# Exploring a minibinder for a Hymenobacter gliding motility-associated protein

The target is a gliding motility-associated C-terminal domain-containing protein from Hymenobacter.

Target sequence: MGADTTACAGTDVLLRPSLPARLLPAPVTYRWSTGATTSTLRVQQAGTYSLQVITRCGVQTASRQVTFTPCLTVPNIITPDGDGYNDEFKVDGLQGAWTLCLFNRWGRKVYETVAYRNDWGRDAAPGIYYYQLSQSAAGAVYRGWLTVIR

Starting minibinder: MKRKVLDVLLLAVDDEKNPFFLAVVLYDDGSPVVEIGKAKGKEEVRKELLKKEKEFKKMAKKDPKALIEYLKKNGKEIFKGAKIEYYKDYYKNR

The two are predicted to dock like this:
Amino acid sequence: MGADTTACAGTDVLLRPSLPARLLPAPVTYRWSTGATTSTLRVQQAGTYSLQVITRCGVQTASRQVTFTPCLTVPNIITPDGDGYNDEFKVDGLQGAWTLCLFNRWGRKVYETVAYRNDWGRDAAPGIYYYQLSQSAAGAVYRGWLTVIR
Amino acid sequence: MKRKVLDVLLLAVDDEKNPFFLAVVLYDDGSPVVEIGKAKGKEEVRKELLKKEKEFKKMAKKDPKALIEYLKKNGKEIFKGAKIEYYKDYYKNR
């Protein structure tokens, strides 16, 4: 059955039996808590999923908890020169509302929004910034440095 | 008019108490940019880093490519815990 799983929000998780069918006494039947009878189950929602593996020697049952956490891809350089490439601080994987705070090289906050929309940077002064991206509902925080180059 | 970036050196130190970041940018007109950013930590460390920034700016005025190579070779020794980053993929296929 496997250990409990934490995966990136917006992806799916493939759940499979601990042993392949060729190692089990045939015939082999699968029944998932979702009602599916496939040998594997692809899930996109958090929850506890259980599997019955039915063989001629009996029934084995196992369960596995799946959770999802945000996984962001955050750039460390933007070049806001108006050419349509890297003009803004664009973060991949934003699902739901993410608070963004940006601080300049002196530690002073220069930008804050409660639902970042990948739209900051076009008019930003060149220099080094410190970012914090957070989503309190998921308990997730990303921190790092961003260089604005012109 | 618009300068093209030829090279970027990014040096990050993820010290829980005193994180800092050094960026060195070389443009195609030969001009360099050298900046050190420190968002938190002790003011003494900030002052030391700004002194180093001034020193590196003087070096970059003489030979910015030499500064970049010097920091690539010696950055981890000069700044304990330093990680050198280079995000050159932003400059390809633009």
């Amino acid at each position: 059955m496997g250990a409990d799983t934490t995966a990136c929000a917006g992806t799916d998780v493939l759940l499979r039996p601990s042993l392949p069918a060729r190692l089990l006494p045939a015939p082999v039947t699968y029944r998932w808590s979702t009602g599916a009878t496939t040998s594997t189950l692809r899930v996109q929602q958090a929850g506890t999923y259980s599997l019955q593996v039915i063989t001629r020697c009996g029934v084995q049952t196992a369960s596995r908890q799946v959770t999802f956490t945000p996984c962001l891809t955050v750039p460390n350089i933007i070049t806001p020169d108006g050419d349509g490439y890297n003009d803004e601080f664009k973060v991949d994987g934003l699902q739901g509302a993410w608070t963004l705070c940006l601080f300049n090289r002196w530690g002073r906050k220069v930008y804050e929004t409660v639902a970042y929309r990948n739209d900051w940077g076009r008019d930003a002064a060149p220099g080094i910034y410190y970012y914090q991206l957070s989503q309190s509902a998921a308990g997730a925080v990303y921190r790092g440095w961003l260089t604005v180059i012109r | 008019m618009k300068r093209k970036v030829l090279d970027v050196l990014l040096l990050a130190v993820d010290d829980e108490k005193n994180p800092f970041f050094l960026a060195v940018v070389l443009y195609d007109d030969g001009s360099p940019v050298v900046e050190i950013g420190k968002a938190k930590g002790k003011e003494e460390v900030r002052k030391e880093l700004l002194k180093k920034e001034k020193e590196f700016k003087k070096m970059a005025k003489k030979d910015p490519k030499a500064l970049i190579e010097y920091l690539k070779k010696n950055g981890k020794e000069i700044f304990k815990g330093a990680k050198i980053e280079y995000y050159k993929d932003y400059y390809k296929n633009r």

All structures and binding outcomes here come from computation, not experiment.

## Ala12His + Lys38Asn

Binder Ala12, on the first strand, has no steady target contact, while Lys38, on the third, hydrogen-bonds backbone to backbone with target Arg105. What happens when both change?

Result: Predicted binding is far stronger, and this mutant becomes the running best. His12 packs against target Trp145, and Asn38 keeps the backbone bond while adding contact with target Trp106. Covering these tryptophans plausibly helps, though neither change can be credited alone.

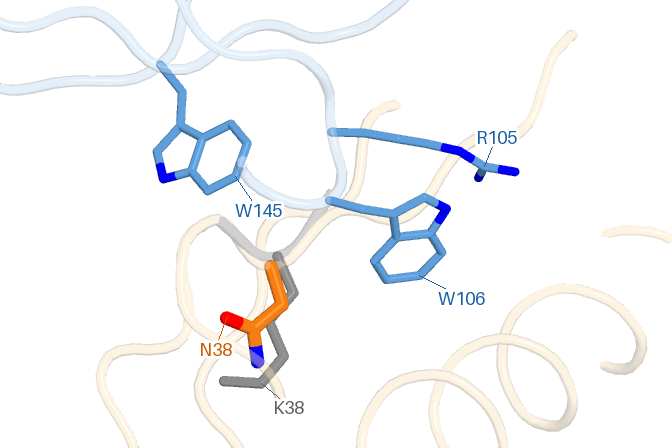
Lys38Asn with target Arg105, Trp106 and Trp145, showing the old side chain in gray, the new in orange and target residues in blue. The close-ups each come from a single predicted structure, whose polar contacts are dashed; the text counts only contacts that most of the models share.

## Ala39Tyr

Binder Ala39 sits in a loop against target Tyr130 and Trp145. Does an aromatic ring suit these aromatic neighbors?

Result: The mutant ranks far lower and is dropped. Tyr39 touches target Tyr130 but loses Trp145, suggesting that the ring fits less well than a methyl group.

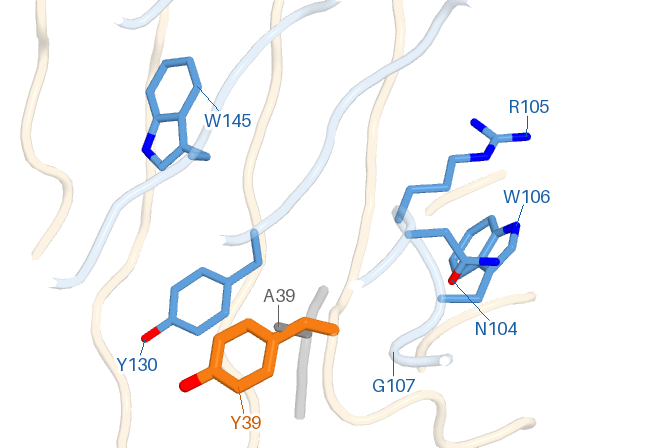
Ala39Tyr with target Arg105, Trp106, Tyr130 and Trp145.

## Arg46Lys + Asp89Glu

Binder Arg46, in the first helix, rests on target Trp106, while loop residue Asp89 has no steady partner. Do two charge-preserving changes matter?

Result: Together they are predicted to boost binding, giving a new running best. Lys46 still rests on target Trp106, Glu89 remains unpartnered, and binder Lys2 loses its salt bridge to target Asp81. These contacts do not explain the gain.

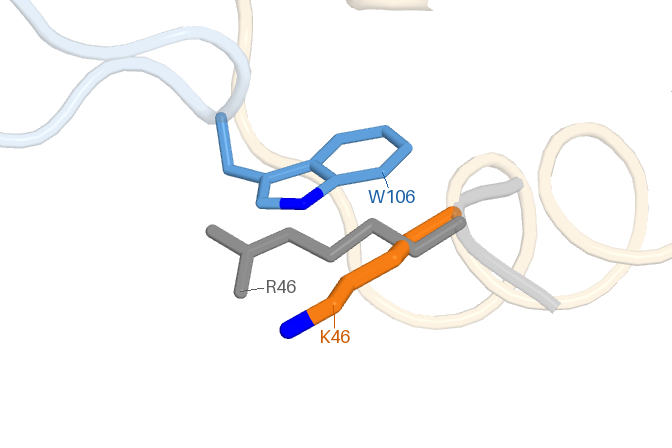
Arg46Lys with target Trp106.

## Ala23Val + Tyr87Phe

Binder Ala23, on the second strand, grazes target Ile128 and Thr147. Tyr87, on the fourth, lies against target Ile77. How does a more hydrophobic pair fare?

Result: Predicted binding is much weaker, so neither change is kept. Val23 contacts target Ile128, and Phe87 contacts target Asn76 and Ile77. However, binder Leu10 leaves target Ile77, and binder Tyr86 loses its backbone bond to target Asn76. Either the added bulk or the missing hydroxyl could be responsible.

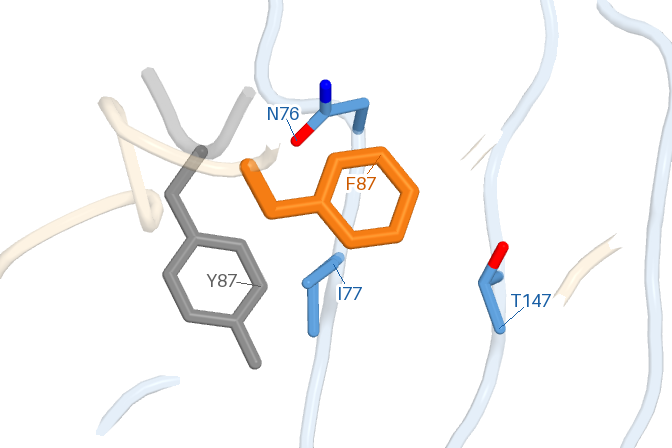
Tyr87Phe with target Asn76, Ile77 and Thr147.

## Tyr91Thr

Binder Tyr91, in the C-terminal loop, only brushes target Ile77 and Asn86. Can a smaller residue stand in?

Result: The change is predicted to be very harmful and is discarded. Thr91 has no steady contact, and binder Leu10 loses target Ile77, although contacts form elsewhere. The ring may support nearby packing more than its light touch suggests.

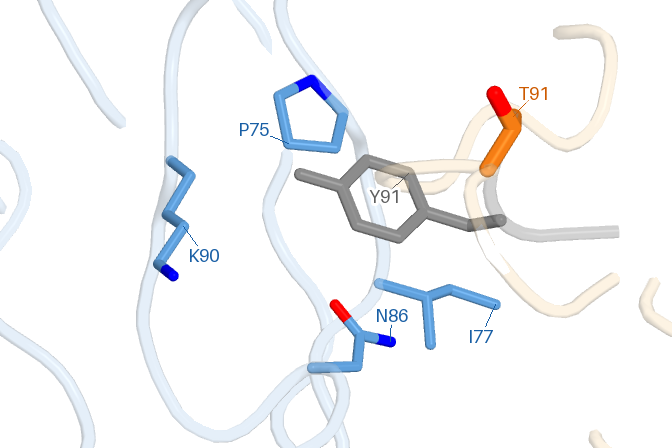
Tyr91Thr with target Ile77 and Asn86.

## Phe21Tyr + Ala39Pro

Binder Phe21, on the second strand, packs against target Ile128 and Trp145, and Ala39 touches target Tyr130 and Trp145. What do an added hydroxyl and a rigid proline do?

Result: This mutant ranks far below the running best and is set aside. Tyr21 keeps both partners, but Pro39 loses target Trp145, and the backbone bond from binder Tyr86 to target Asn76 disappears. Either change could be at fault.

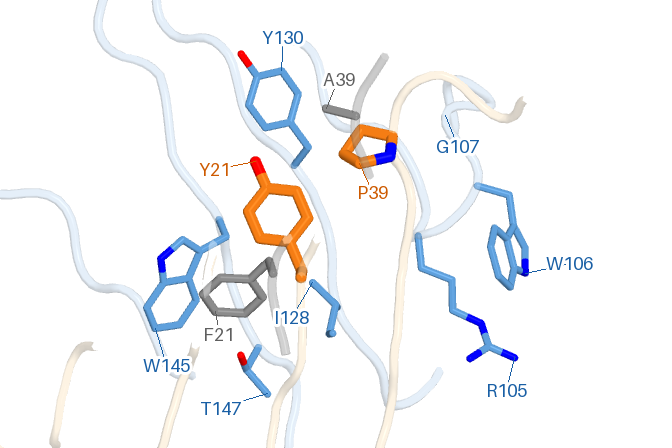
Phe21Tyr + Ala39Pro with target Ile128, Tyr130 and Trp145.

## Val8Ile + Glu35Leu

Binder Val8, on the first strand, touches target Ile149. Glu35, on the third, packs against target Arg105, Gly127 and Ile128, forming a salt bridge with the arginine and a hydrogen bond to the Ile128 backbone. Can larger or less polar side chains serve here?

Result: The pair ranks far lower and is dropped. No reliable bound arrangement emerges, so new contacts cannot be read. Leucine cannot make glutamate's polar bonds, a likely cost, but Ile8 may contribute too.

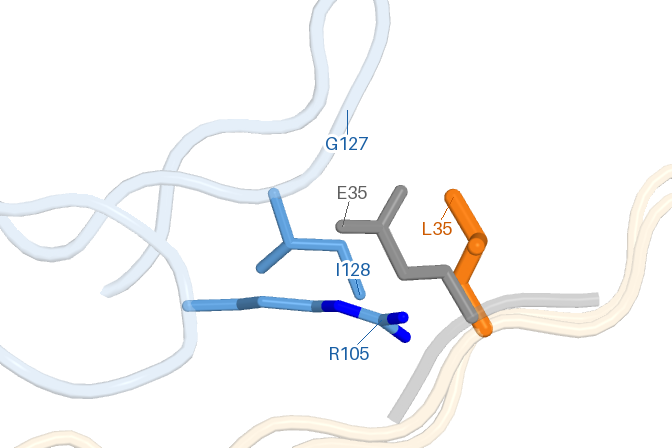
Glu35Leu with target Arg105, Gly127 and Ile128.

## Ala39Pro

Binder Ala39 still lies against target Tyr130 and Trp145. How does proline fare on its own?

Result: It is predicted to diminish binding sharply, so alanine stays. Pro39 leaves both aromatics and only grazes target Arg105 and Gly107. Its constrained backbone may reshape the loop unfavorably.

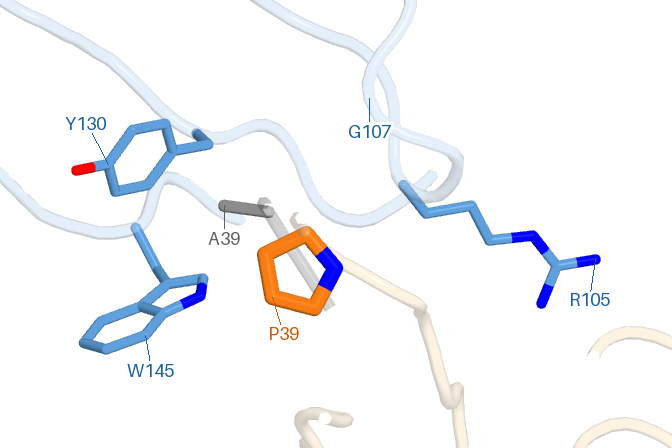
Ala39Pro with target Arg105, Gly107, Tyr130 and Trp145.

## Arg94Thr

Arg94, the binder's last residue, forms a salt bridge with target Asp83 and leans on target Tyr85. What does a short, neutral side chain do here?

Result: Predicted binding is far weaker, and Arg94 is retained. Thr94 finds no steady partner, probably because it lacks the reach and charge to engage this acidic target loop.

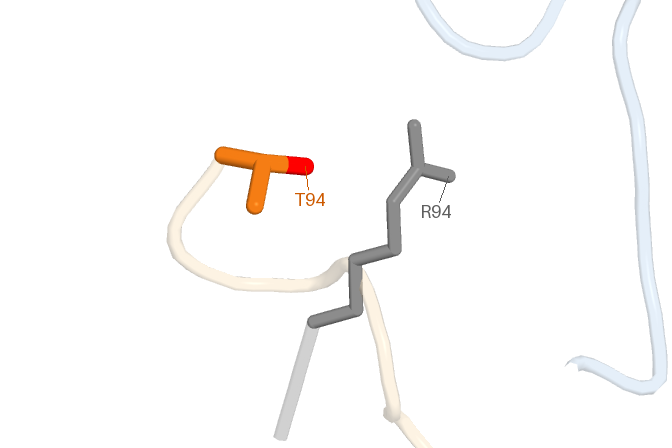
Arg94Thr, with the old binder laid onto the new pose and no target residue near enough to draw.

## Leu50Asn + Glu85Leu

Binder Leu50, in the first helix, packs against target Trp106, while Glu85, on the fourth strand, barely reaches target Asn76. What if they trade polar and hydrophobic character?

Result: The mutant ranks much lower and is not carried forward. Asn50 only skims target Arg105 and Trp106, and Leu85 remains marginal at target Asn76. Lost hydrophobic cover on the tryptophan is a plausible cause, though the changes are not tested separately.

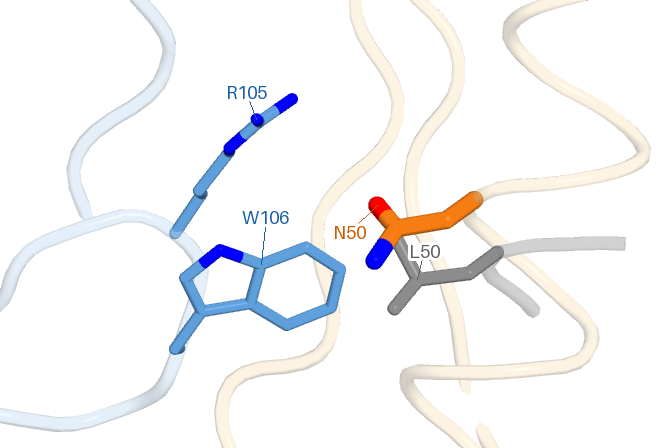
Leu50Asn with target Arg105 and Trp106.

## Phe21Ala

Binder Phe21 spans target Ile128 and Trp145. What follows from removing its ring?

Result: The change is predicted to be helpful, and the mutant becomes the running best. Ala21 touches only target Trp145, and binder Asn38 loses target Trp106. However, binder Val13 and Asp14 gain backbone hydrogen bonds to target Trp145 and Tyr130, respectively, and Asp14 meets target Gly144. The smaller side chain seems to let this stretch settle against the target's strands.

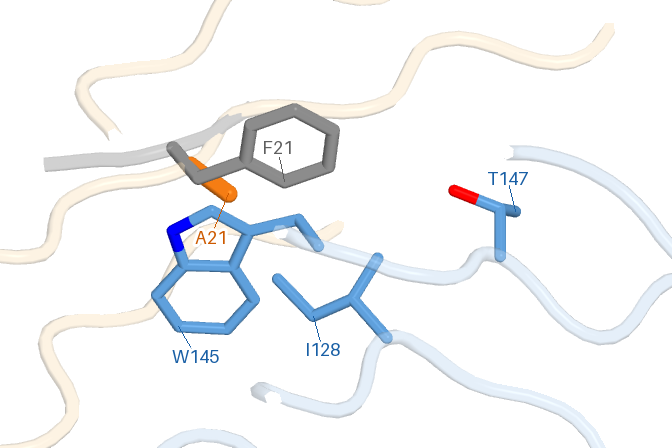
Phe21Ala with target Ile128, Trp145 and Thr147.

## Pro19Phe

Binder Pro19, in the loop before the second strand, rests on target Tyr130 and Trp145. How does phenylalanine compare?

Result: Predicted binding falls steeply, so Pro19 stays. Phe19 keeps both partners and adds target Arg143, but the backbone bonds from binder Val13 and Asp14 vanish. Proline's compact, rigid ring probably holds the loop in a shape that permits them.

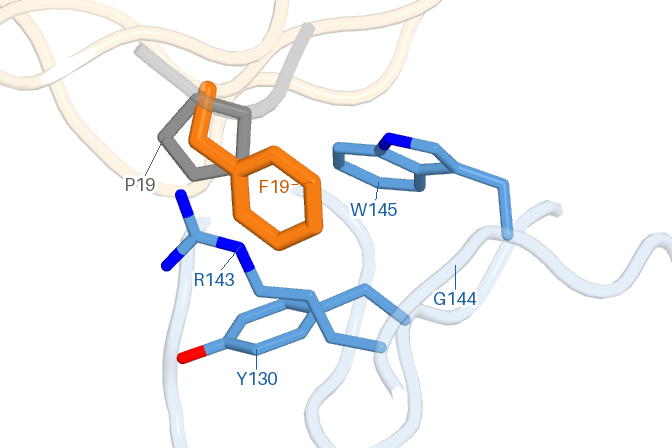
Pro19Phe with target Tyr130, Arg143 and Trp145.

## His12Phe

Binder His12 lies against target Trp145. Does the ring's polarity matter?

Result: The change is predicted to be harmless but brings no clear gain, so the running best keeps histidine. Phe12 also packs against target Trp145, suggesting that a ring of about this size matters more than its nitrogens.

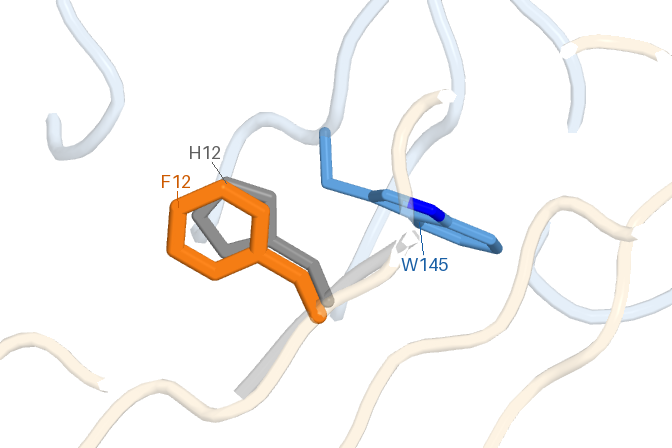
His12Phe with target Trp145.

## Lys46Arg

Binder Lys46 rests on target Trp106. What does restoring the original arginine do?

Result: The mutant ranks lower, and lysine remains. Arg46 keeps the packing and adds a hydrogen bond to the target Trp106 backbone, yet binder Tyr90 loses target Ile77. The local contacts do not explain the drop, but it suggests that lysine contributed to the earlier gain from Arg46Lys + Asp89Glu.

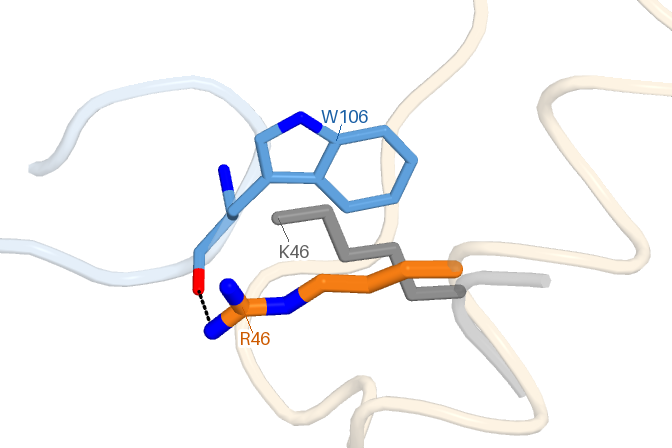
Lys46Arg with target Trp106.

## Ala39Pro with Ala21 in place

Binder Ala39 still touches target Tyr130 and Trp145, but the running best now carries Ala21. Does proline behave differently in this setting?

Result: Predicted binding is weaker, though less drastically than before, and the change is dropped. Pro39 keeps both aromatic contacts, but binder Val13 and Asp14 lose their backbone bonds. Again, proline may disturb how the binder sits on this patch.

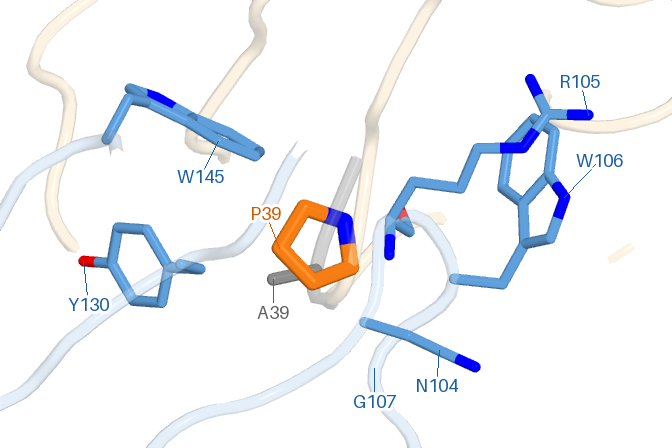
Ala39Pro with target Arg105, Trp106, Tyr130 and Trp145.

## His12Trp + Glu35Leu

Binder His12 contacts target Trp145, while Glu35 bonds to target Arg105 and the Ile128 backbone. How do a larger ring and a nonpolar side chain fare together?

Result: The pair is predicted to diminish binding and is not kept. Trp12 covers target Gly144 and Trp145, while Leu35 touches target Gly127 and Ile128 without the polar bonds. The binder shifts, pulling its Val8 off target Ile149 and its Leu10 off target Asn76 and Ile77. Both mutants carrying Leu35 rank lower, which points toward glutamate without isolating its effect.

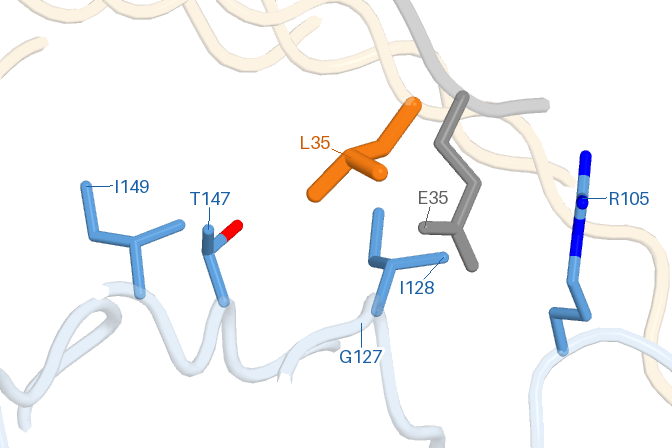
Glu35Leu with target Arg105, Gly127 and Ile128.

## What this target wants from a binder

The best design overall carries Ala12His + Phe21Ala + Lys38Asn + Arg46Lys + Asp89Glu. It ranks far higher than the start, with a confidently predicted interface.

Final sequence: MKRKVLDVLLLHVDDEKNPFALAVVLYDDGSPVVEIGNAKGKEEVKKELLKKEKEFKKMAKKDPKALIEYLKKNGKEIFKGAKIEYYKEYYKNR

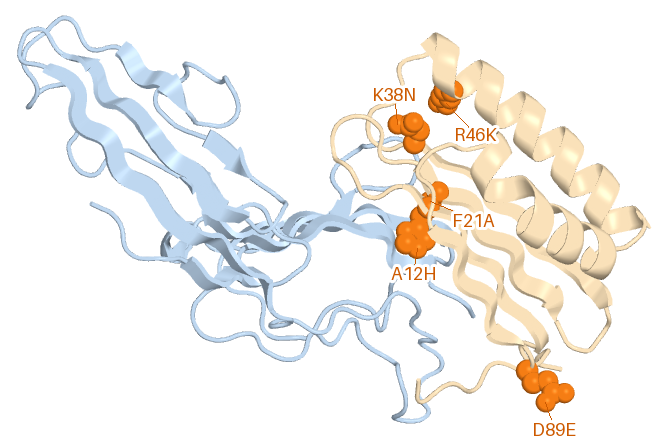
The final complex, with the target pale blue, the binder pale orange and side chains that differ from the start as orange spheres.

Around target Tyr130 and Trp145, the predictions favor a close fit: histidine or phenylalanine at binder position 12, proline at 19, and alanine at 21 and 39. This combination appears to let binder residues 13 and 14 make backbone hydrogen bonds.

At target Arg105, the favored design offers salt bridges from binder Glu35 and Glu53, plus backbone bonds from Ile36 and Asn38. Target Trp106 is covered by binder Leu49, Leu50 and Lys46, with lysine preferred to arginine.

Target Ile77 and Ile149 draw hydrophobic packing from binder Val8, Leu10, Val25, Tyr87 and Tyr90. Positive charge in the binder's tail suits target Asp81 and Asp83: Arg94 matters when tested, although Lys92 makes these salt bridges in the final model.

The predictions argue against bulky rings at binder positions 19, 21 and 39, proline at 39, and threonine at 91 or 94. Less certainly, since the evidence comes from paired changes, they discourage removing the charge at 35 or making 50 polar.